Side-chain swaps in a nanobody designed against an acyl carrier protein

The target was an acyl carrier protein from Streptomycetaceae.

Target sequence: MTEQQLTAYLVEFIADILDLPPGEVGTDVPLEYLGVDSATALVLVTCLSEYLRREVRPVEVFDHPSVQELAEHLAGPVSEGAGAA

Starting nanobody, numbered sequentially along the chain: DVQLVESGGGLVQAGGSLRVSCAASGRTIRIAIRGWFRQAPGKEREFVAAIDWIGGSTYYADSVKGRFTISRDSAKNTVYLQMNSLKPEDTAVYYCAASASGNYDELYEEDFYDYWGQGTQVTVSS

All structures and outcomes described here came from computation, and none was measured.

In the first trial, the Ser101Val variant's affinity was estimated to be lower than that of the parent, the best design so far, which here was the starting nanobody. The swap replaced a hydroxyl in the binder's CDR3 loop with a methyl group. Neither design could be placed reliably on the target, so no contact explained the decline.

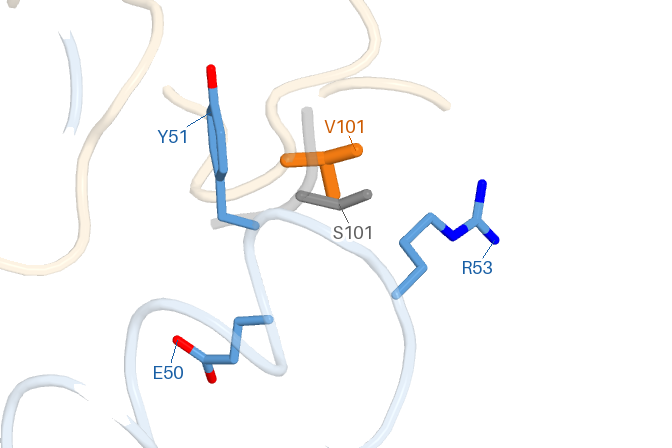
Ser101Val near target Glu50, Tyr51 and Arg53, with the old side chain in gray, the new one in orange and target residues in blue. The close-ups each come from a single predicted structure, whose polar contacts are dashed; the text goes by what most predictions agree on, which may be fewer bonds.

The modelled interaction made by the Ser101Pro variant lost strength against the parent. Proline restricts the backbone and removes its amide hydrogen, which may have suited this loop poorly, but the binding position again remained uncertain.

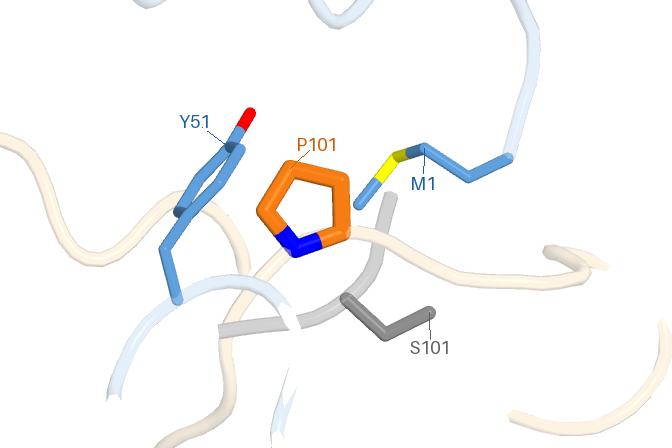
Ser101Pro near target Met1 and Tyr51, with the parent laid onto the variant's pose.

Ile54Thr/Asn103Gln was predicted to make the binder neither tighter nor looser. The pair put a smaller, polar side chain in CDR2 and lengthened an amide in CDR3. No dependable pose emerged, so the trial said little about either position, and the parent was kept.

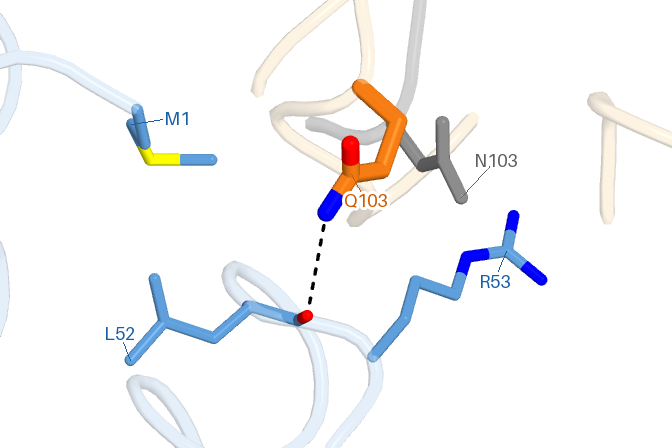
Asn103Gln near target Met1, Leu52 and Arg53.

The Phe112Leu variant's computed binding paralleled that of the parent. This CDR3 swap traded an aromatic ring for a smaller aliphatic group. With both designs still lacking a settled position, it could not show whether the ring would matter in a formed interface, and it was not retained.

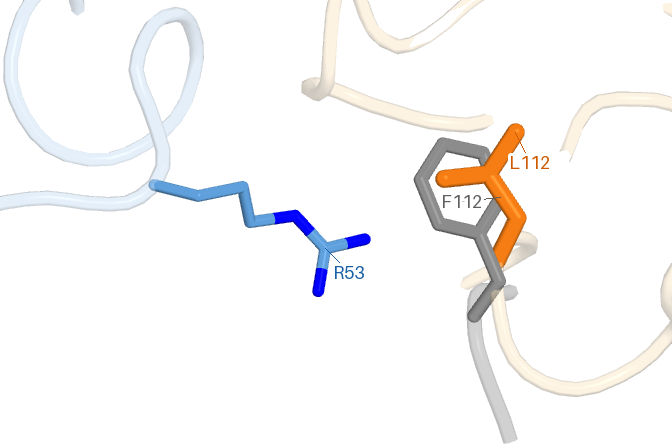
Phe112Leu near target Arg53.

When Ser101Asn was introduced, predicted binding improved. A credible pose now appeared, with binder Asn101 resting against target Arg53. Beside it, the backbone of binder Gly102 hydrogen-bonded to target Gln5 and to the backbone of target Tyr51. The small polar amide may have helped this stretch of CDR3 settle, although no hydrogen bond of its own was evident. The variant became the parent.

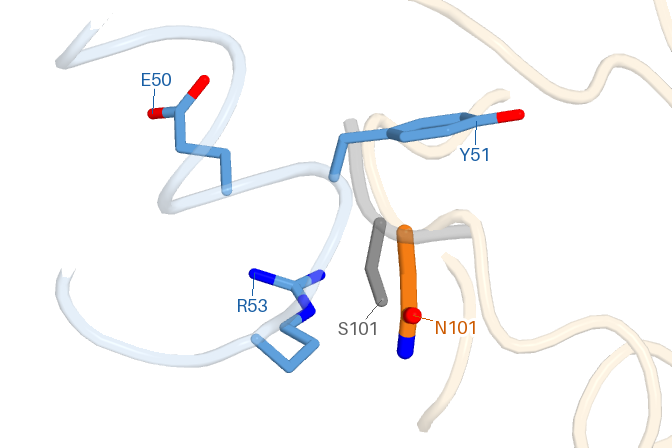
Ser101Asn near target Glu50, Tyr51 and Arg53.

The Asn101Ala/Gly102Asp variant's predicted affinity decreased sharply. The pose that had held binder Asn101 against target Arg53, and the Gly102 backbone against target Gln5 and Tyr51, was no longer supported. Glycine allows close approach and unusual backbone angles, so a charged side chain there could have been disruptive, but the effect of alanine could not be separated out.

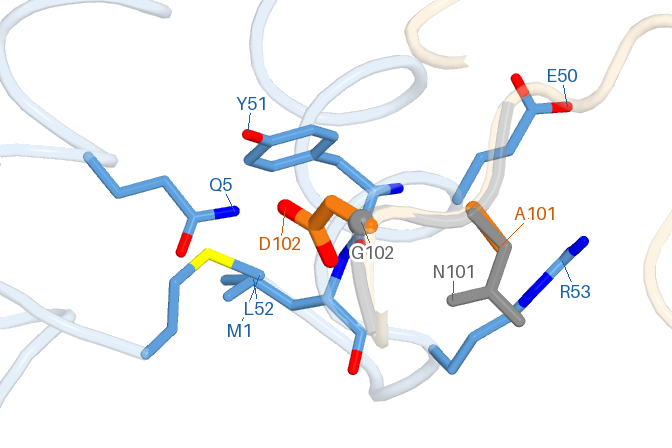
Asn101Ala/Gly102Asp near target Met1, Gln5, Glu50, Tyr51, Leu52 and Arg53, with the variant laid onto the parent's pose.

The Asn101Glu variant's affinity was estimated to be far below the parent's. An acid might have been expected to pair with target Arg53, which the asparagine had touched, yet the binder lost its defined placement. The longer side chain may have fitted badly, or its charge may have been repelled by nearby target Glu50.

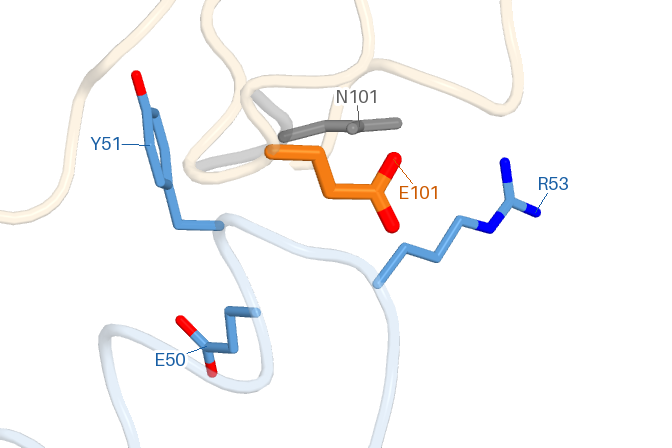
Asn101Glu near target Glu50, Tyr51 and Arg53.

The modelled interaction made by the Tyr104Gln variant lost strength against the parent. In CDR3, binder Tyr104 had hydrogen-bonded to target Tyr51, whereas glutamine only grazed target Gln5. The backbone bond from binder Gly102 to Gln5 also disappeared. In this parent, those losses apparently outweighed a new contact between binder Ala100 and target Glu50.

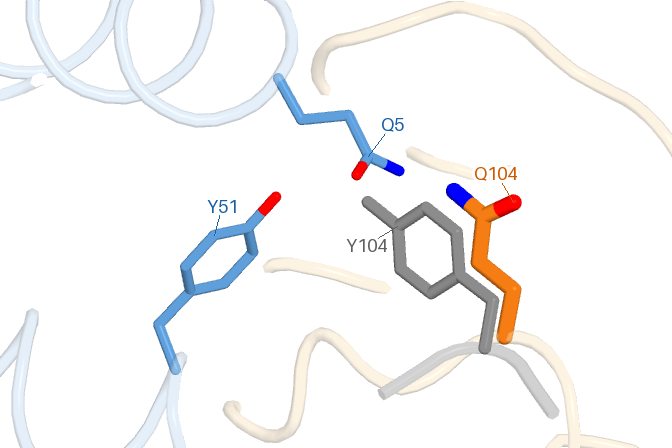
Tyr104Gln near target Gln5 and Tyr51.

Ile54Leu/Gly55Val was predicted to make the binder tighter. In CDR2, Ile54 had lain against target Ala8, Tyr9 and Glu12, and leucine kept the latter two while reaching Phe13. Binder Val55 took up Ala8, where glycine had made no lasting contact, and binder Ala100 met target Glu50. Broader nonpolar coverage of this helix face plausibly helped, though neither swap was tested alone. Both were carried forward.

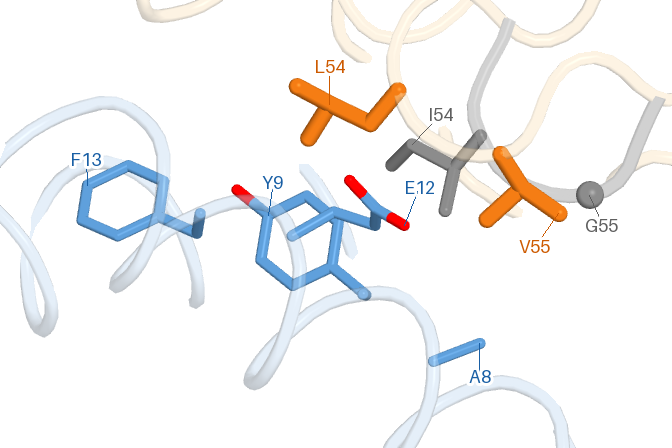
Ile54Leu/Gly55Val near target Ala8, Tyr9, Glu12 and Phe13.

The Asn101Ser/Tyr104Glu variant's computed binding fell far short of the parent's. Binder Ser101 stayed against target Arg53 and added a hydrogen bond to the Tyr51 backbone. Binder Glu104 hydrogen-bonded to target Gln5 but gave up the tyrosine's packing and hydrogen bond with Tyr51. Elsewhere, binder Ser99 and the Phe112 backbone bonded to Arg53, binder Ile29 reached target Asp16, and binder Ala100 left target Glu50. With so much gained, the contacts did not readily explain the large drop.

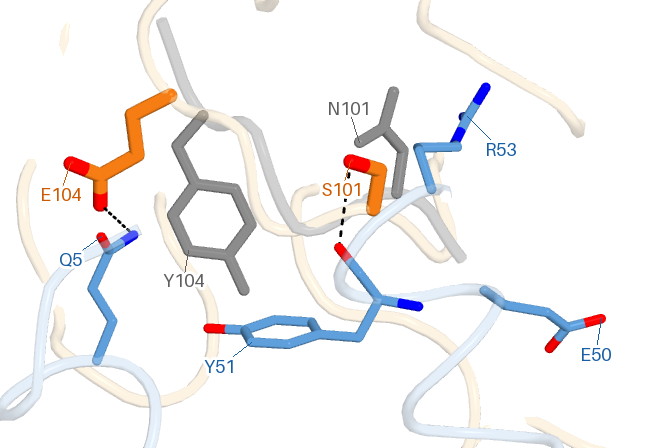
Asn101Ser/Tyr104Glu near target Gln5, Glu50, Tyr51 and Arg53.

When Asn101Ser/Asn103Leu was introduced, predicted binding improved. Binder Ser101 kept the contact with target Arg53 and also hydrogen-bonded to it. Binder Asn103 had only brushed target Met1, Tyr51, Leu52 and Arg53, whereas leucine lay against Arg53, whose aliphatic stem can accommodate a nonpolar neighbor. The binder also gained hydrogen bonds from Asp52 to target Tyr51 and from the Phe112 backbone to Arg53, and its Val55 reached target Tyr9. The pair was retained, returning position 101 to its original serine, whose value evidently depended on the surrounding residues.

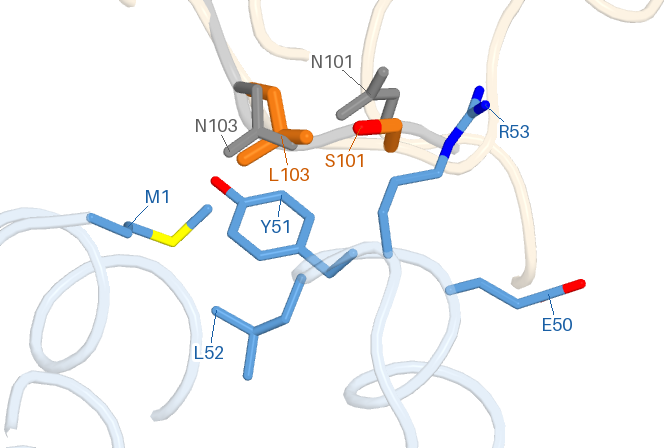
Asn101Ser/Asn103Leu near target Met1, Glu50, Tyr51, Leu52 and Arg53.

The Asp114Glu variant's predicted affinity was essentially maintained. Binder Asp114 in CDR3 had been at the edge of contact with target Arg53, and the longer glutamate formed a salt bridge with it. Exposed ion pairs often repay little more than the cost of displacing water and ordering side chains, which may have applied here. Aspartate was kept.

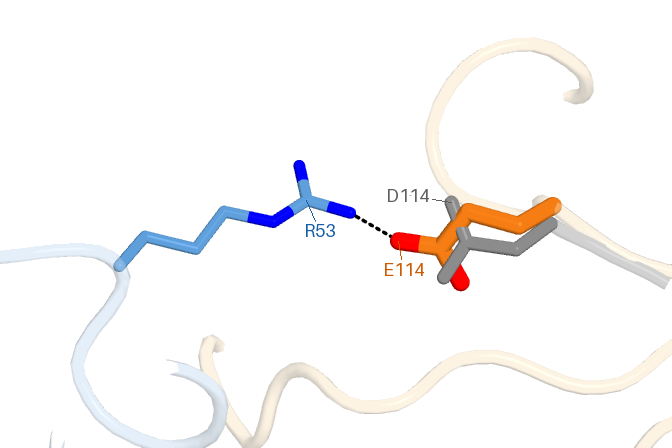
Asp114Glu near target Arg53.

The Ile29Ser/Phe112Ile variant's affinity was estimated to be much lower than the parent's. Binder Ile29 in CDR1 had leaned on target Phe13, and the backbone of binder Phe112 had hydrogen-bonded to target Arg53. The variant had no trustworthy pose. Serine offered little nonpolar surface to Phe13, while a beta-branched isoleucine could have shifted the CDR3 backbone, and either might have been responsible.

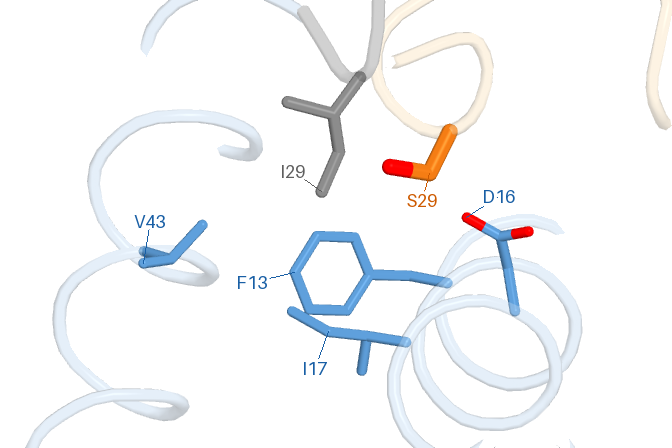
Ile29Ser near target Phe13, Asp16, Ile17 and Val43.

The modelled interaction made by the Gly102Ala/Tyr104Val variant lost a great deal of strength. In the parent, binder Gly102 made its backbone bonds to target Gln5 and Tyr51, and binder Tyr104 lay against Gln5. The variant could not be positioned with confidence. Even a methyl group may have been too much at position 102, although the shorter valine could also have cost contact.

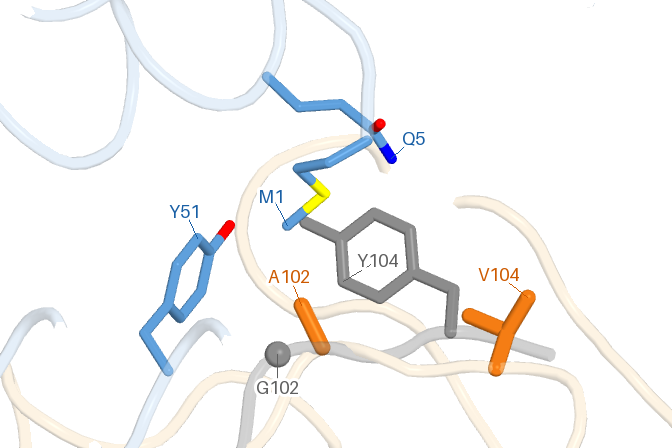
Gly102Ala/Tyr104Val near target Met1, Gln5 and Tyr51.

Ser101Gly/Tyr104Asp was predicted to make the binder much looser. The swaps removed the serine that had hydrogen-bonded to target Arg53 and the ring that had covered target Gln5, and no reliable pose remained. Consecutive glycines may have left CDR3 too flexible, or aspartate may have been too short to engage Gln5.

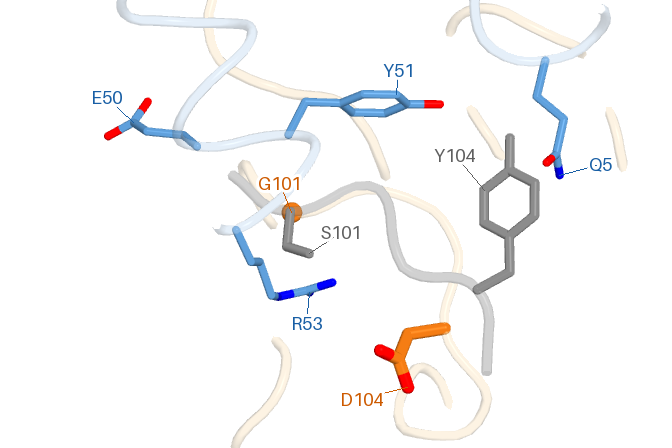
Ser101Gly/Tyr104Asp near target Gln5, Glu50, Tyr51 and Arg53.

The Ser99Met/Gly102Glu variant's computed binding greatly underperformed the parent's. Methionine lacked the hydroxyl with which binder Ser99 could bond to target Arg53, and glutamate added bulk and charge where the binder's backbone met target Gln5 and Tyr51. The placement became uncertain, as it had with aspartate or alanine at position 102. This suggested a need for glycine, though each replacement had come with a second swap.

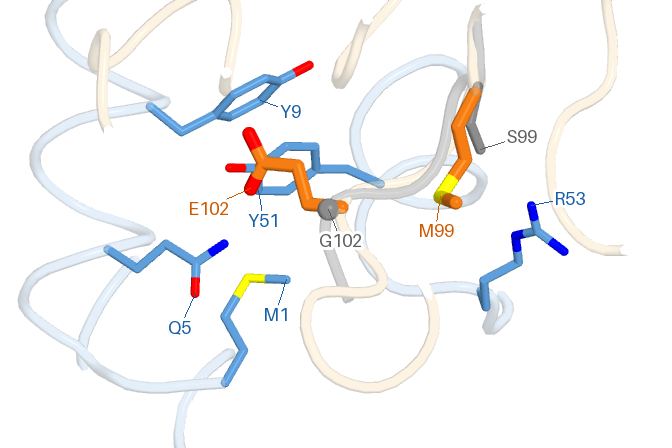
Ser99Met/Gly102Glu near target Met1, Gln5, Tyr9, Tyr51 and Arg53, with the variant laid onto the parent's pose.

When Leu54Gly/Asp114Ser was introduced, predicted binding was greatly weakened. Binder Leu54 had covered target Tyr9, Phe13 and Asp16 in this parent, while glycine merely skimmed Ala8 and Glu12. Binder Val55 lost target Ala8 and Tyr9, and binder Asp52 lost its bond to target Tyr51, although binder Ile29 gained target Asp16. Serine at 114 gave up only a marginal contact with target Arg53. The loss of CDR2 packing therefore seemed the likelier cause, but it was not isolated.

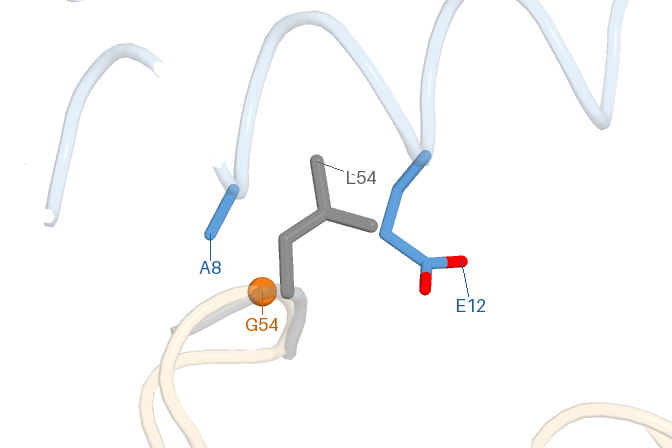
Leu54Gly near target Ala8 and Glu12, with the parent laid onto the variant's pose.

The Ile31Leu/Tyr104Glu variant's predicted affinity increased. Neither residue at CDR1 position 31 made steady contact with the target, while Glu104 kept the tyrosine's contact with target Gln5 and added a hydrogen bond. CDR1 engaged differently: binder Arg27 formed a salt bridge with target Asp16, Thr28 met target Glu12, and Ile29 reached target Tyr9. The binder lost a salt bridge from Arg30 to target Glu50, the bond from Asp52 to target Tyr51, and the contact of Leu54 with target Phe13.

Both swaps were kept. Ser101 and Glu104 had fared very poorly together in the tenth trial, in a design that differed from this one only in having Ile31 and Asn103. One or both leucines thus appeared to change how well that pair was accommodated.

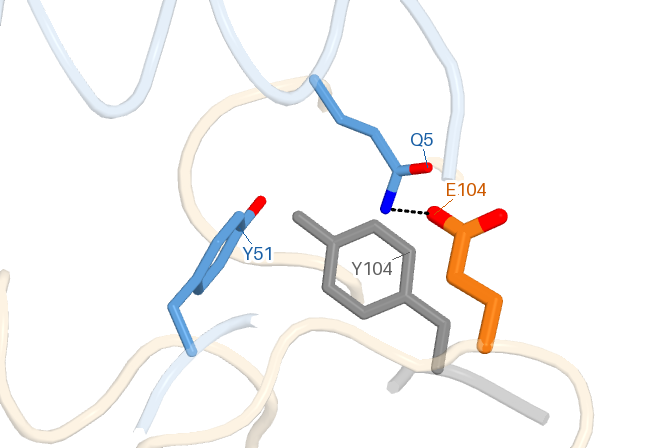
Tyr104Glu near target Gln5 and Tyr51.

This last variant was the best overall, with a confidently modelled interface and predicted binding far better than at the start. It carried Ile31Leu/Ile54Leu/Gly55Val/Asn103Leu/Tyr104Glu.

Final sequence: DVQLVESGGGLVQAGGSLRVSCAASGRTIRLAIRGWFRQAPGKEREFVAAIDWLVGSTYYADSVKGRFTISRDSAKNTVYLQMNSLKPEDTAVYYCAASASGLEDELYEEDFYDYWGQGTQVTVSS

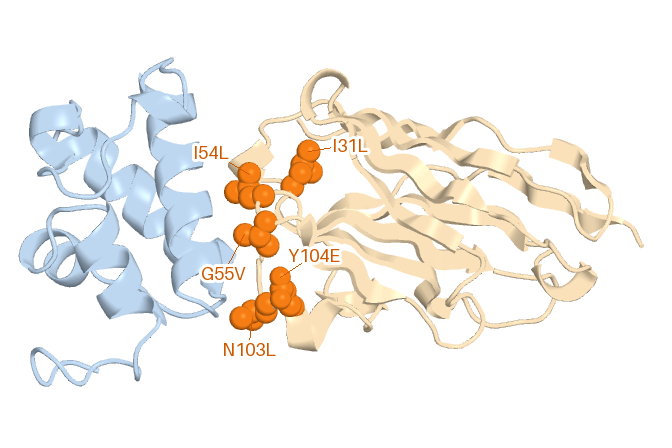
The final complex, with the target in pale blue, the binder in pale orange and side chains that differ from the start as orange spheres.

The predictions favored a binder that covered two neighboring areas of the target. On the helix running through target Gln4 to Asp16, they favored medium-sized nonpolar side chains: binder Ile29 against Tyr9, Glu12 and Phe13, Leu54 against Ala8, Tyr9 and Glu12, and Val55 against Gln4 and Gln5. Polar partners bordered this patch, with binder Arg27 pairing with target Asp16, and binder Asp52 and Glu104 hydrogen-bonding to target Gln5.

Around target Tyr51 and Arg53, they favored a closely fitted CDR3. Binder Gly102 bonded through its backbone to Gln5 and Tyr51, a small polar residue suited position 101, and Leu103 covered target Met1, Leu52 and Arg53. Binder Ser99, the Phe112 backbone and Asp114 supplied polar partners for Arg53, with no predicted benefit from lengthening that acid when it was tried.

The predictions disfavored glutamate, valine or proline at binder position 101 and, on the evidence of paired swaps, any side chain at 102 or the loss of nonpolar bulk at 29 or 54. Position 104 depended on context: glutamine and the variants carrying valine or aspartate fell behind those with tyrosine, and glutamate was favored only alongside Leu31 and Leu103.